# Reshaping a nanobody against a hotdog fold thioesterase

An aspartate sits in a loop of a hotdog fold thioesterase from Bacteroidota, offering a charged hydrogen bond partner near a proline and a pair of methionines. This surface and a nearby helix form the site for a designed nanobody.

Target sequence: MTKEEKLAHFNAISTNTLMETLEIKYIDFGEDWVKASMPVNSRVHQPVGLLHGGATVALCESLGSGASMMFVDDPDKYVAVGIEISANHVRSITKGMVYCTGKIIHKGRSTHLWEMKVEDENGKLISFCKMTNMIVPRASKQK

Starting nanobody: QVQLQESGGGLVQAGGSLRLSCAASGNIDSLYYIGWYRQAPGKEREFVAAINDGGRTAYADSVKGRFTISRDNAKNTVYLQMNSLKPEDTAVYYCASSLLRYWGQGTQVTVSS

Predicted structure:
Amino acid sequence: MTKEEKLAHFNAISTNTLMETLEIKYIDFGEDWVKASMPVNSRVHQPVGLLHGGATVALCESLGSGASMMFVDDPDKYVAVGIEISANHVRSITKGMVYCTGKIIHKGRSTHLWEMKVEDENGKLISFCKMTNMIVPRASKQK
Amino acid sequence: QVQLQESGGGLVQAGGSLRLSCAASGNIDSLYYIGWYRQAPGKEREFVAAINDGGRTAYADSVKGRFTISRDNAKNTVYLQMNSLKPEDTAVYYCASSLLRYWGQGTQVTVSS
């Protein structure tokens, strides 16, 4: 299917989730990478008006967990579940947009490893993240 | 291998209703999301609605409040109830599953003025 159809699917299933609450949108897909955006406004500020580091981590978690499903051999039987995420927040931002670009570094049978860069509208690094997903059987077989 | 088969399309007057069915067969003890897409002539295929195996639903803005997606797990069938139909809903409606890996052949819905 086309890139546009993939974007529509992933953004549609993000409704009524944390991704909708934070206005996280998938904006591009590549062969081994994915990109999402999040606006920076009072909905994601910490108490002194900077982008909350936790909101940045939620953007990265959402992108990696969703995008791993593109690399699962049988998504009807297996699901990617986040088991670890770490982030270094290197620059503050108060407004505008941030963009998370994730690259899948390792596509194992049981694990996916993601590297993510969060950048502002000018390409300046805001945060660097690493995330591990575990690929596990879907529980629907078991009720 | 999953097979999807749509049914329930047809001709209906504006303001009317139709119910589409998507019967899934083959090796489908669990589906991530199954949903409906539509394509009008000369337009790109667009998202309509989706439902997962836990009953979570998603809708395109253009159909919210008018269309309802539901699932009968015993029959392994997904339904799209389309109410208050408009001429702009005219399209071929496709059922799709497994990150758009499996598609049905489509069913025509035509809404006349």

None of these binders has been made or tested, so all structures and binding effects are predictions. Residues are numbered sequentially along each chain, without an antibody numbering scheme.

In the starting model, all three binding loops (CDR1, CDR2 and CDR3) meet the target, as does the nanobody's framework. Each variant is built from the incumbent, the best design so far, and compared with it.

## Methionine in place of Tyr32, glycine in place of Tyr33

This CDR1 pair scores far below the starting design. In the incumbent, Tyr32 rests against target Met69 and Arg138 and hydrogen bonds through its backbone to Asp76, while Tyr33 covers target Ile13. The variant cannot be placed reliably. Losing two broad rings plausibly removes important packing, but neither substitution can be blamed alone.

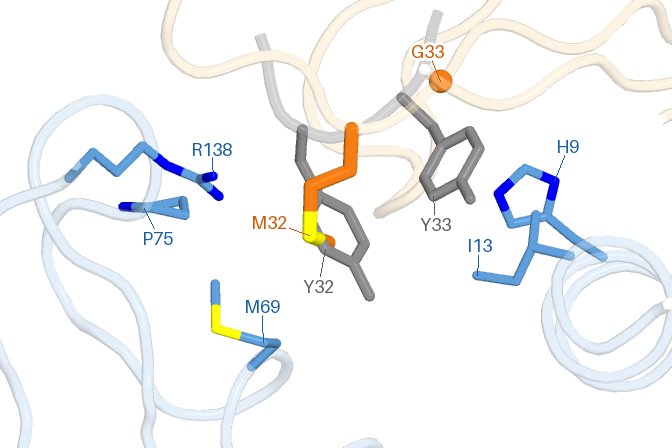
Methionine and glycine replace Tyr32 and Tyr33 near target Ile13, Met69 and Arg138, with old side chains gray, new ones orange and target residues blue. In every panel, a dashed line is a polar contact in that particular model; the description keeps to bonds found in a majority of the models.

## Arginine in place of Tyr32, tryptophan in place of Asp53, asparagine in place of Leu100

The calculation strongly disfavors this combination. Besides removing the Tyr32 ring, it eliminates the charge that pairs CDR2's Asp53 with target Arg138, and puts a polar amide where CDR3's Leu100 lies against target Met1 and Glu5. No dependable binding geometry emerges, and the individual effects cannot be separated.

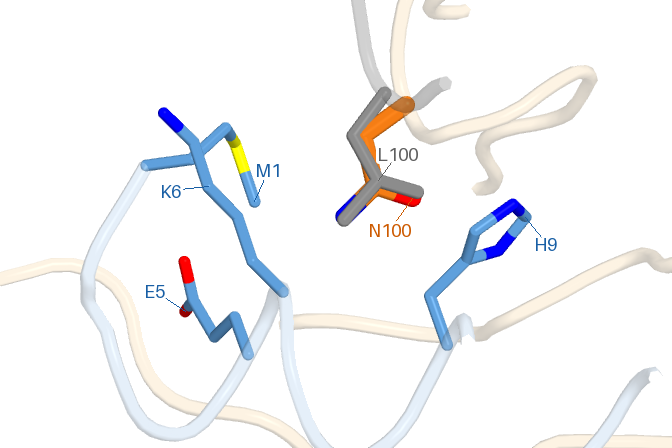
Asparagine replaces Leu100 near target Met1 and Glu5.

## Asparagine in place of Ser98, phenylalanine in place of Leu99

These CDR3 substitutions underperform in silico. The incumbent's Ser98 hydrogen bonds to target Asp76, and Leu99 nestles among target His9, Met69, Met70 and Pro75. Larger side chains may crowd this region, although the variant's placement is too uncertain to confirm it.

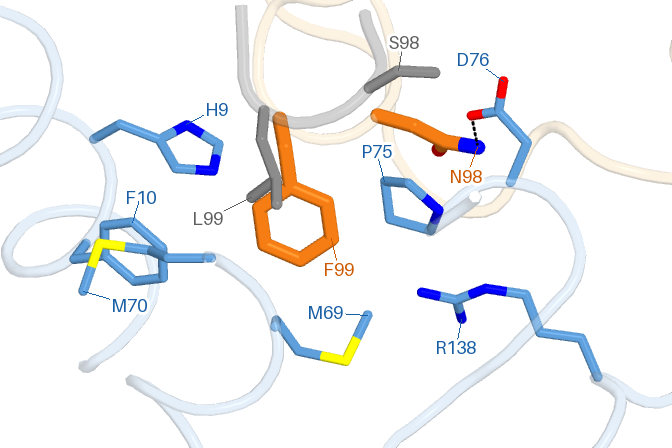
Asparagine and phenylalanine replace Ser98 and Leu99 near target His9, Met69, Met70 and Asp76.

## Tryptophan in place of Asp53, lysine in place of Ser98

Together, these are expected to reduce affinity sharply. The binder gives up its salt bridge to target Arg138 and the serine hydroxyl that bonds to target Asp76. Lysine could in principle pair with that aspartate, but the model finds no convincing arrangement for the complex.

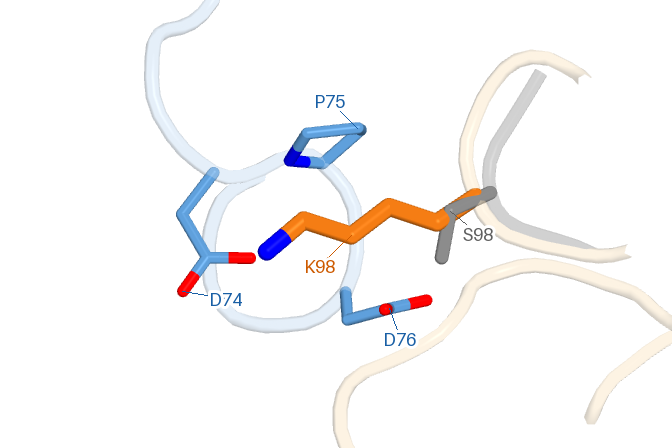
Lysine replaces Ser98 near target Pro75 and Asp76, with the variant laid onto the incumbent's pose.

## Histidine in place of Tyr102

This CDR3 variant scores above the starting design and becomes the incumbent. Tyr102 only grazes target Asp76, and histidine makes no lasting contact. The binder's Leu99 also loses its packing against target Met70, so the contacts do not explain the gain.

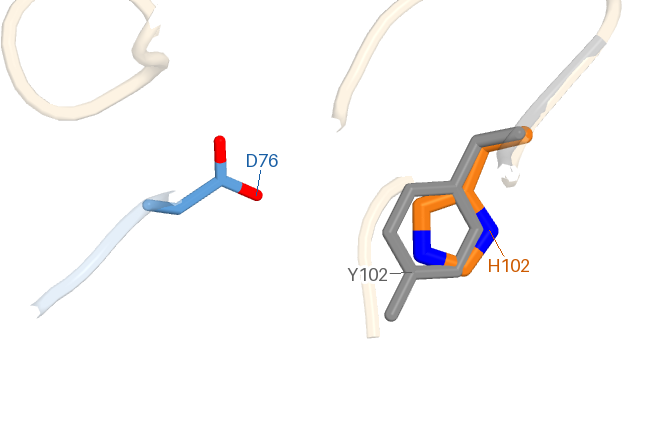
Histidine replaces Tyr102 near target Asp76.

## Asparagine in place of Ser30, isoleucine in place of Leu31, glycine in place of Leu100

The calculation strongly favors this trio, and all three carry forward. In CDR1, Ser30 brushes target Asp76 and Arg138, whereas asparagine brushes Asp76, Ser140 and Lys141. Isoleucine keeps leucine's packing against target Asp76. In CDR3, glycine gives up the packing on target Met1 and Glu5, retaining only a faint touch on Met1.

Elsewhere, the binder's Asp29 now meets target Lys141, Tyr32 meets target Pro75, and framework Tyr37 meets target Glu5. Hydrogen bonds from Tyr37 to target His9 and from Arg101 to the target's Asp73 backbone disappear. The nanobody may be settling into a better overall fit, though no single substitution can take the credit.

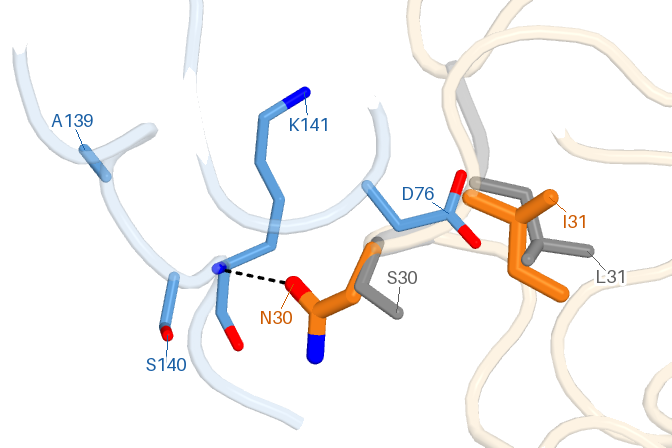
Asparagine and isoleucine replace Ser30 and Leu31 near target Asp76, Ser140 and Lys141.

## Glycine in place of Ala58

The variant scores level with the incumbent, so alanine stays. Its methyl group in CDR2 sits against target Ala12 and Ile13, which glycine scarcely reaches. The binder's Leu99 also loses contact with target Pro75. These losses appear to carry little net cost.

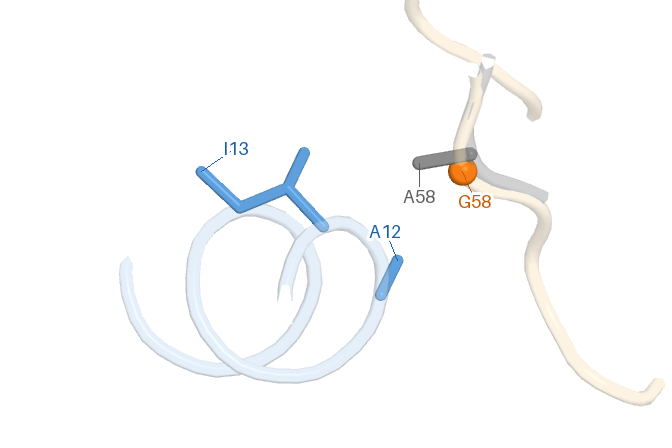
Glycine replaces Ala58 beside target Ala12 and Ile13.

## Leucine in place of Asn52

This CDR2 substitution is computed to be unfavorable. Asn52 has no stable target partner, and leucine only skims target Ile13. The binder's Arg101 gains a hydrogen bond to the target's Met70 backbone, but Ile31 loses its packing on target Asp76, and Tyr32 on target Met69 and Pro75. In this setting, leucine may unsettle the neighboring CDR1.

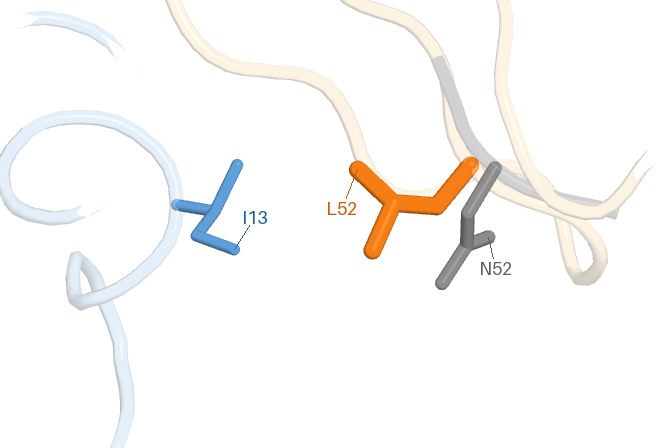
Leucine replaces Asn52 near target Ile13.

## Histidine in place of Gly100

Predicted binding falls far below the incumbent's. Glycine makes only glancing contact with target Met1, yet with histidine the complex has no trustworthy structure. Since leucine fitted here in the starting design, size alone is an incomplete explanation. The current loop may benefit from glycine's backbone freedom, or accommodate a polar ring poorly.

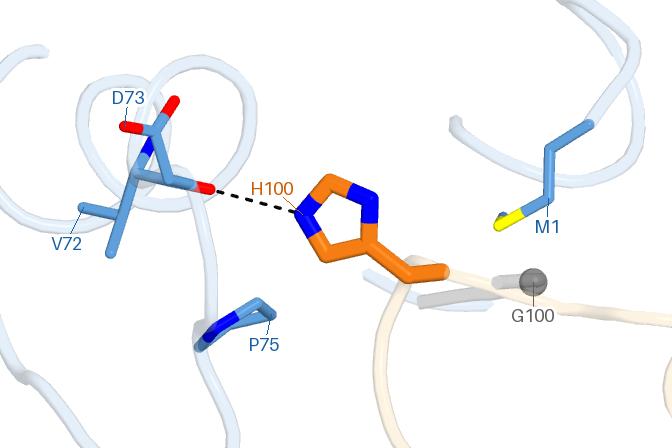
Histidine replaces Gly100 near target Met1, Val72, Asp73 and Pro75.

## Histidine in place of Arg56, glycine in place of Ala58

This CDR2 pair outperforms the incumbent in silico and takes its place. Arg56 hydrogen bonds to the backbone of target Thr15. Histidine keeps that bond, adds one to the target's Ile13 backbone and packs against Ile13 too. Gly58 again loosens contact with target Ala12 and Ile13, and Ile31 eases away from target Asp76.

Because Gly58 alone makes little difference, histidine probably drives the gain, perhaps helped by the glycine. Its compact ring suits a helix end that offers both backbone groups and a hydrophobic side chain.

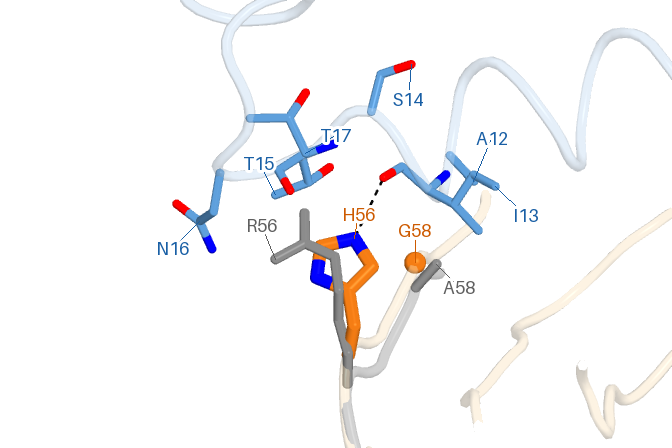
Histidine and glycine replace Arg56 and Ala58 near target Ala12, Ile13 and Thr15.

## Leucine in place of Tyr32, phenylalanine in place of Arg101

A large loss of affinity is expected here. The incumbent's Tyr32 lies against target Met69 and Pro75, with its backbone bonded to Asp76. CDR3's Arg101 also contacts target Pro75 and donates a hydrogen bond to the Val72 backbone. Leucine lacks tyrosine's flat face, and a phenyl ring cannot supply that bond. Either could matter, but the variant's binding geometry is unresolved.

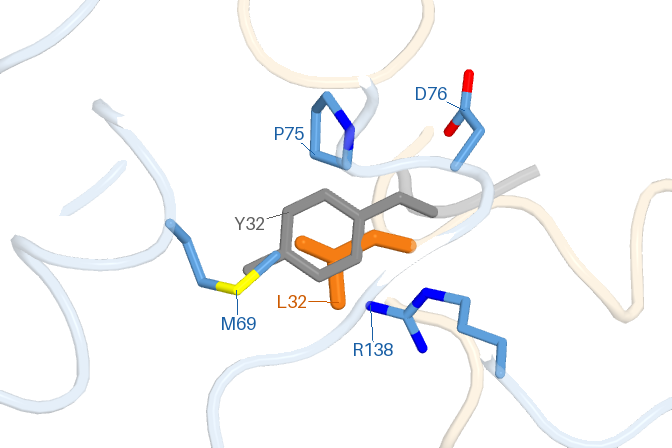
Leucine replaces Tyr32 near target Met69, Pro75 and Asp76.

## Arginine in place of both Asn30 and Tyr33

The calculation shows no clear preference, and the incumbent remains. Arg33 preserves tyrosine's packing against target His9 and Ile13, presumably using its long side chain. Arg30 loses asparagine's packing and backbone hydrogen bond at target Lys141, and merely brushes Asp76, Arg138 and Ser140. The binder's Asp29 also leaves Lys141, suggesting that this edge of the interface is adaptable.

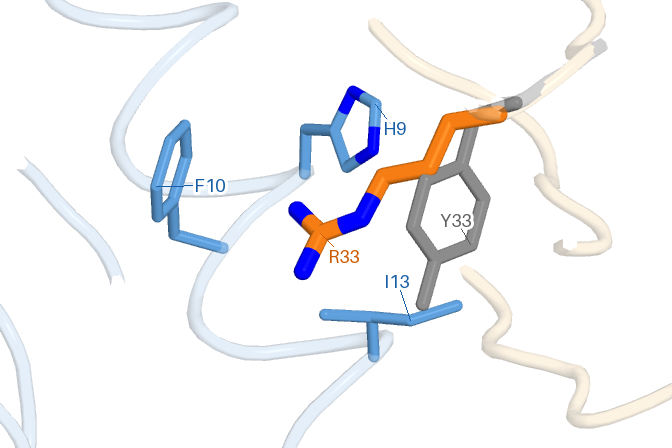
Arginine replaces Tyr33 beside target His9, Phe10 and Ile13.

## Serine in place of Gly26

Predicted affinity is essentially unchanged, and serine is not kept. Neither residue makes a persistent target contact from this CDR1 position, so the added hydroxyl probably has nothing to engage.

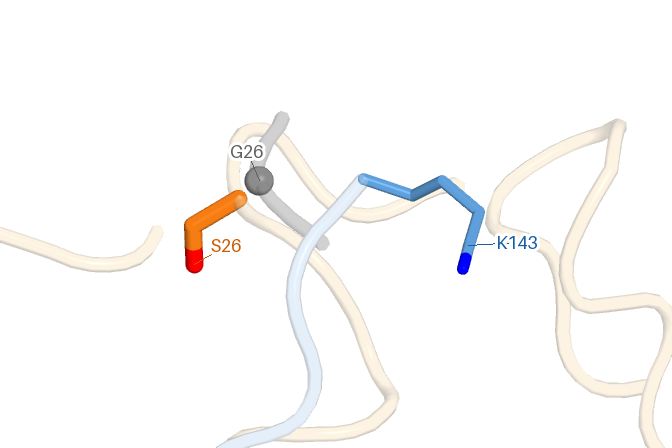
Serine replaces Gly26, shown with target Lys143.

## Histidine in place of Tyr33

This substitution is disfavored by the calculation. Tyrosine spans target His9 and Ile13, one helical turn apart, while the smaller histidine reaches only His9. Reduced coverage of the helix may contribute, at least when the surrounding binder residues stay unchanged.

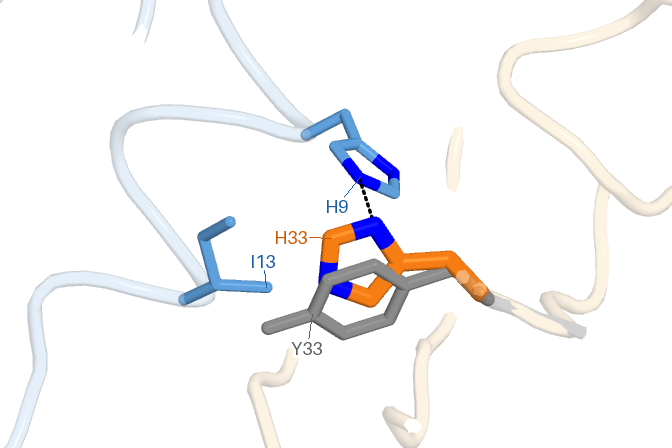
Histidine replaces Tyr33 beside target His9 and Ile13.

## Glutamine in place of Ile31, phenylalanine in place of Asp53, glycine in place of Ser98

The combination scores below the incumbent. Gln31 packs against target Asp76, which isoleucine only brushes. However, Phe53 trades the salt bridge with target Arg138 for packing, and Gly98 loses the hydrogen bond to target Asp76. At target Lys141, the binder's Asp29 packing and Asn30 hydrogen bond also vanish. The new packing seems insufficient to repay the lost polar interactions.

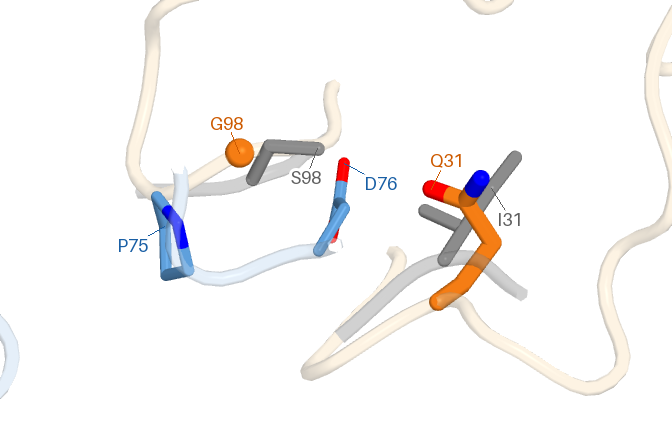
Glutamine and glycine replace Ile31 and Ser98 near target Pro75 and Asp76.

## Glutamate in place of Tyr33, leucine in place of Asn52, arginine in place of His56

This variant roughly matches the incumbent in silico and is not adopted. Glu33 keeps contact with target His9 but loses Ile13, which Leu52 now touches lightly. Arg56 retains the bond to the target's Thr15 backbone but none of histidine's Ile13 contacts.

The contacts do not explain the tie, especially as Leu52 alone is unfavorable in an earlier design. Substitution effects evidently need not add up, and reaching target Ile13 from position 33 is not always required.

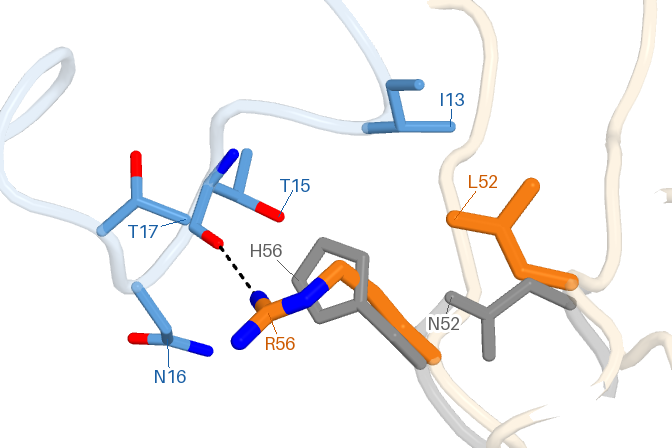
Leucine and arginine replace Asn52 and His56 near target Ile13 and Thr15.

## The resulting design

The best design is the one formed by putting histidine in place of Arg56 and glycine in place of Ala58. It also carries Asn30, Ile31, Gly100 and His102. It scores far above the starting nanobody, and its interface is predicted with confidence.

Final sequence: QVQLQESGGGLVQAGGSLRLSCAASGNIDNIYYIGWYRQAPGKEREFVAAINDGGHTGYADSVKGRFTISRDNAKNTVYLQMNSLKPEDTAVYYCASSLGRHWGQGTQVTVSS

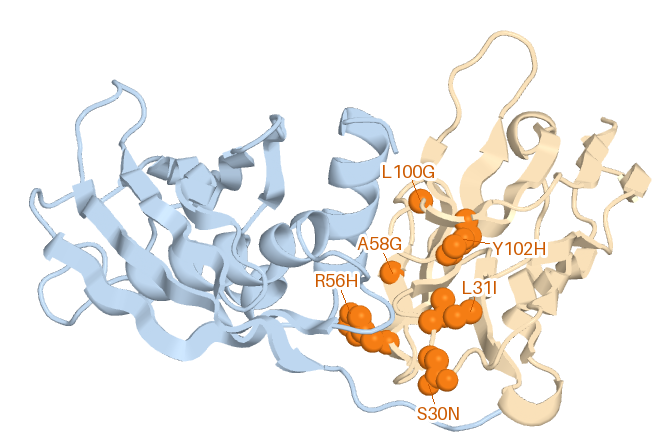
The final complex shows the target in pale blue and the binder in pale orange, with side chains that differ from the start as orange spheres.

## What this target wants from a binder

The predictions favor hydrophobic packing flanked by short polar side chains. The binder's aromatic Tyr32 covers target Met69 and Pro75, and its aliphatic Leu99 fits among target His9, Met69, Met70 and Pro75. Acidic Asp53 pairs with target Arg138, the Ser98 hydroxyl bonds to target Asp76, and Arg101 donates a hydrogen bond to the target's Val72 backbone. Every variant replacing any of these binder residues underperforms, although each contains several substitutions.

Along the target helix, the calculation favors tyrosine over histidine at binder position 33, with arginine and glutamate tolerated in particular combinations. At position 56 it favors histidine, which both packs and hydrogen bonds, alongside Gly58. The unvaried framework completes this face: Tyr37 packs against target Glu5, Arg45 forms a salt bridge with it, and Phe47 covers target Ala8, His9 and Ala12.

Glycine at binder position 100 is favored together with Asn30 and Ile31, and histidine is favored at 102, while the contacts with target Lys141 appear negotiable. The predictions argue against histidine at 100, leucine alone at 52, and combinations that strip the ring from 32 or exchange the charge at 53 for aromatic bulk.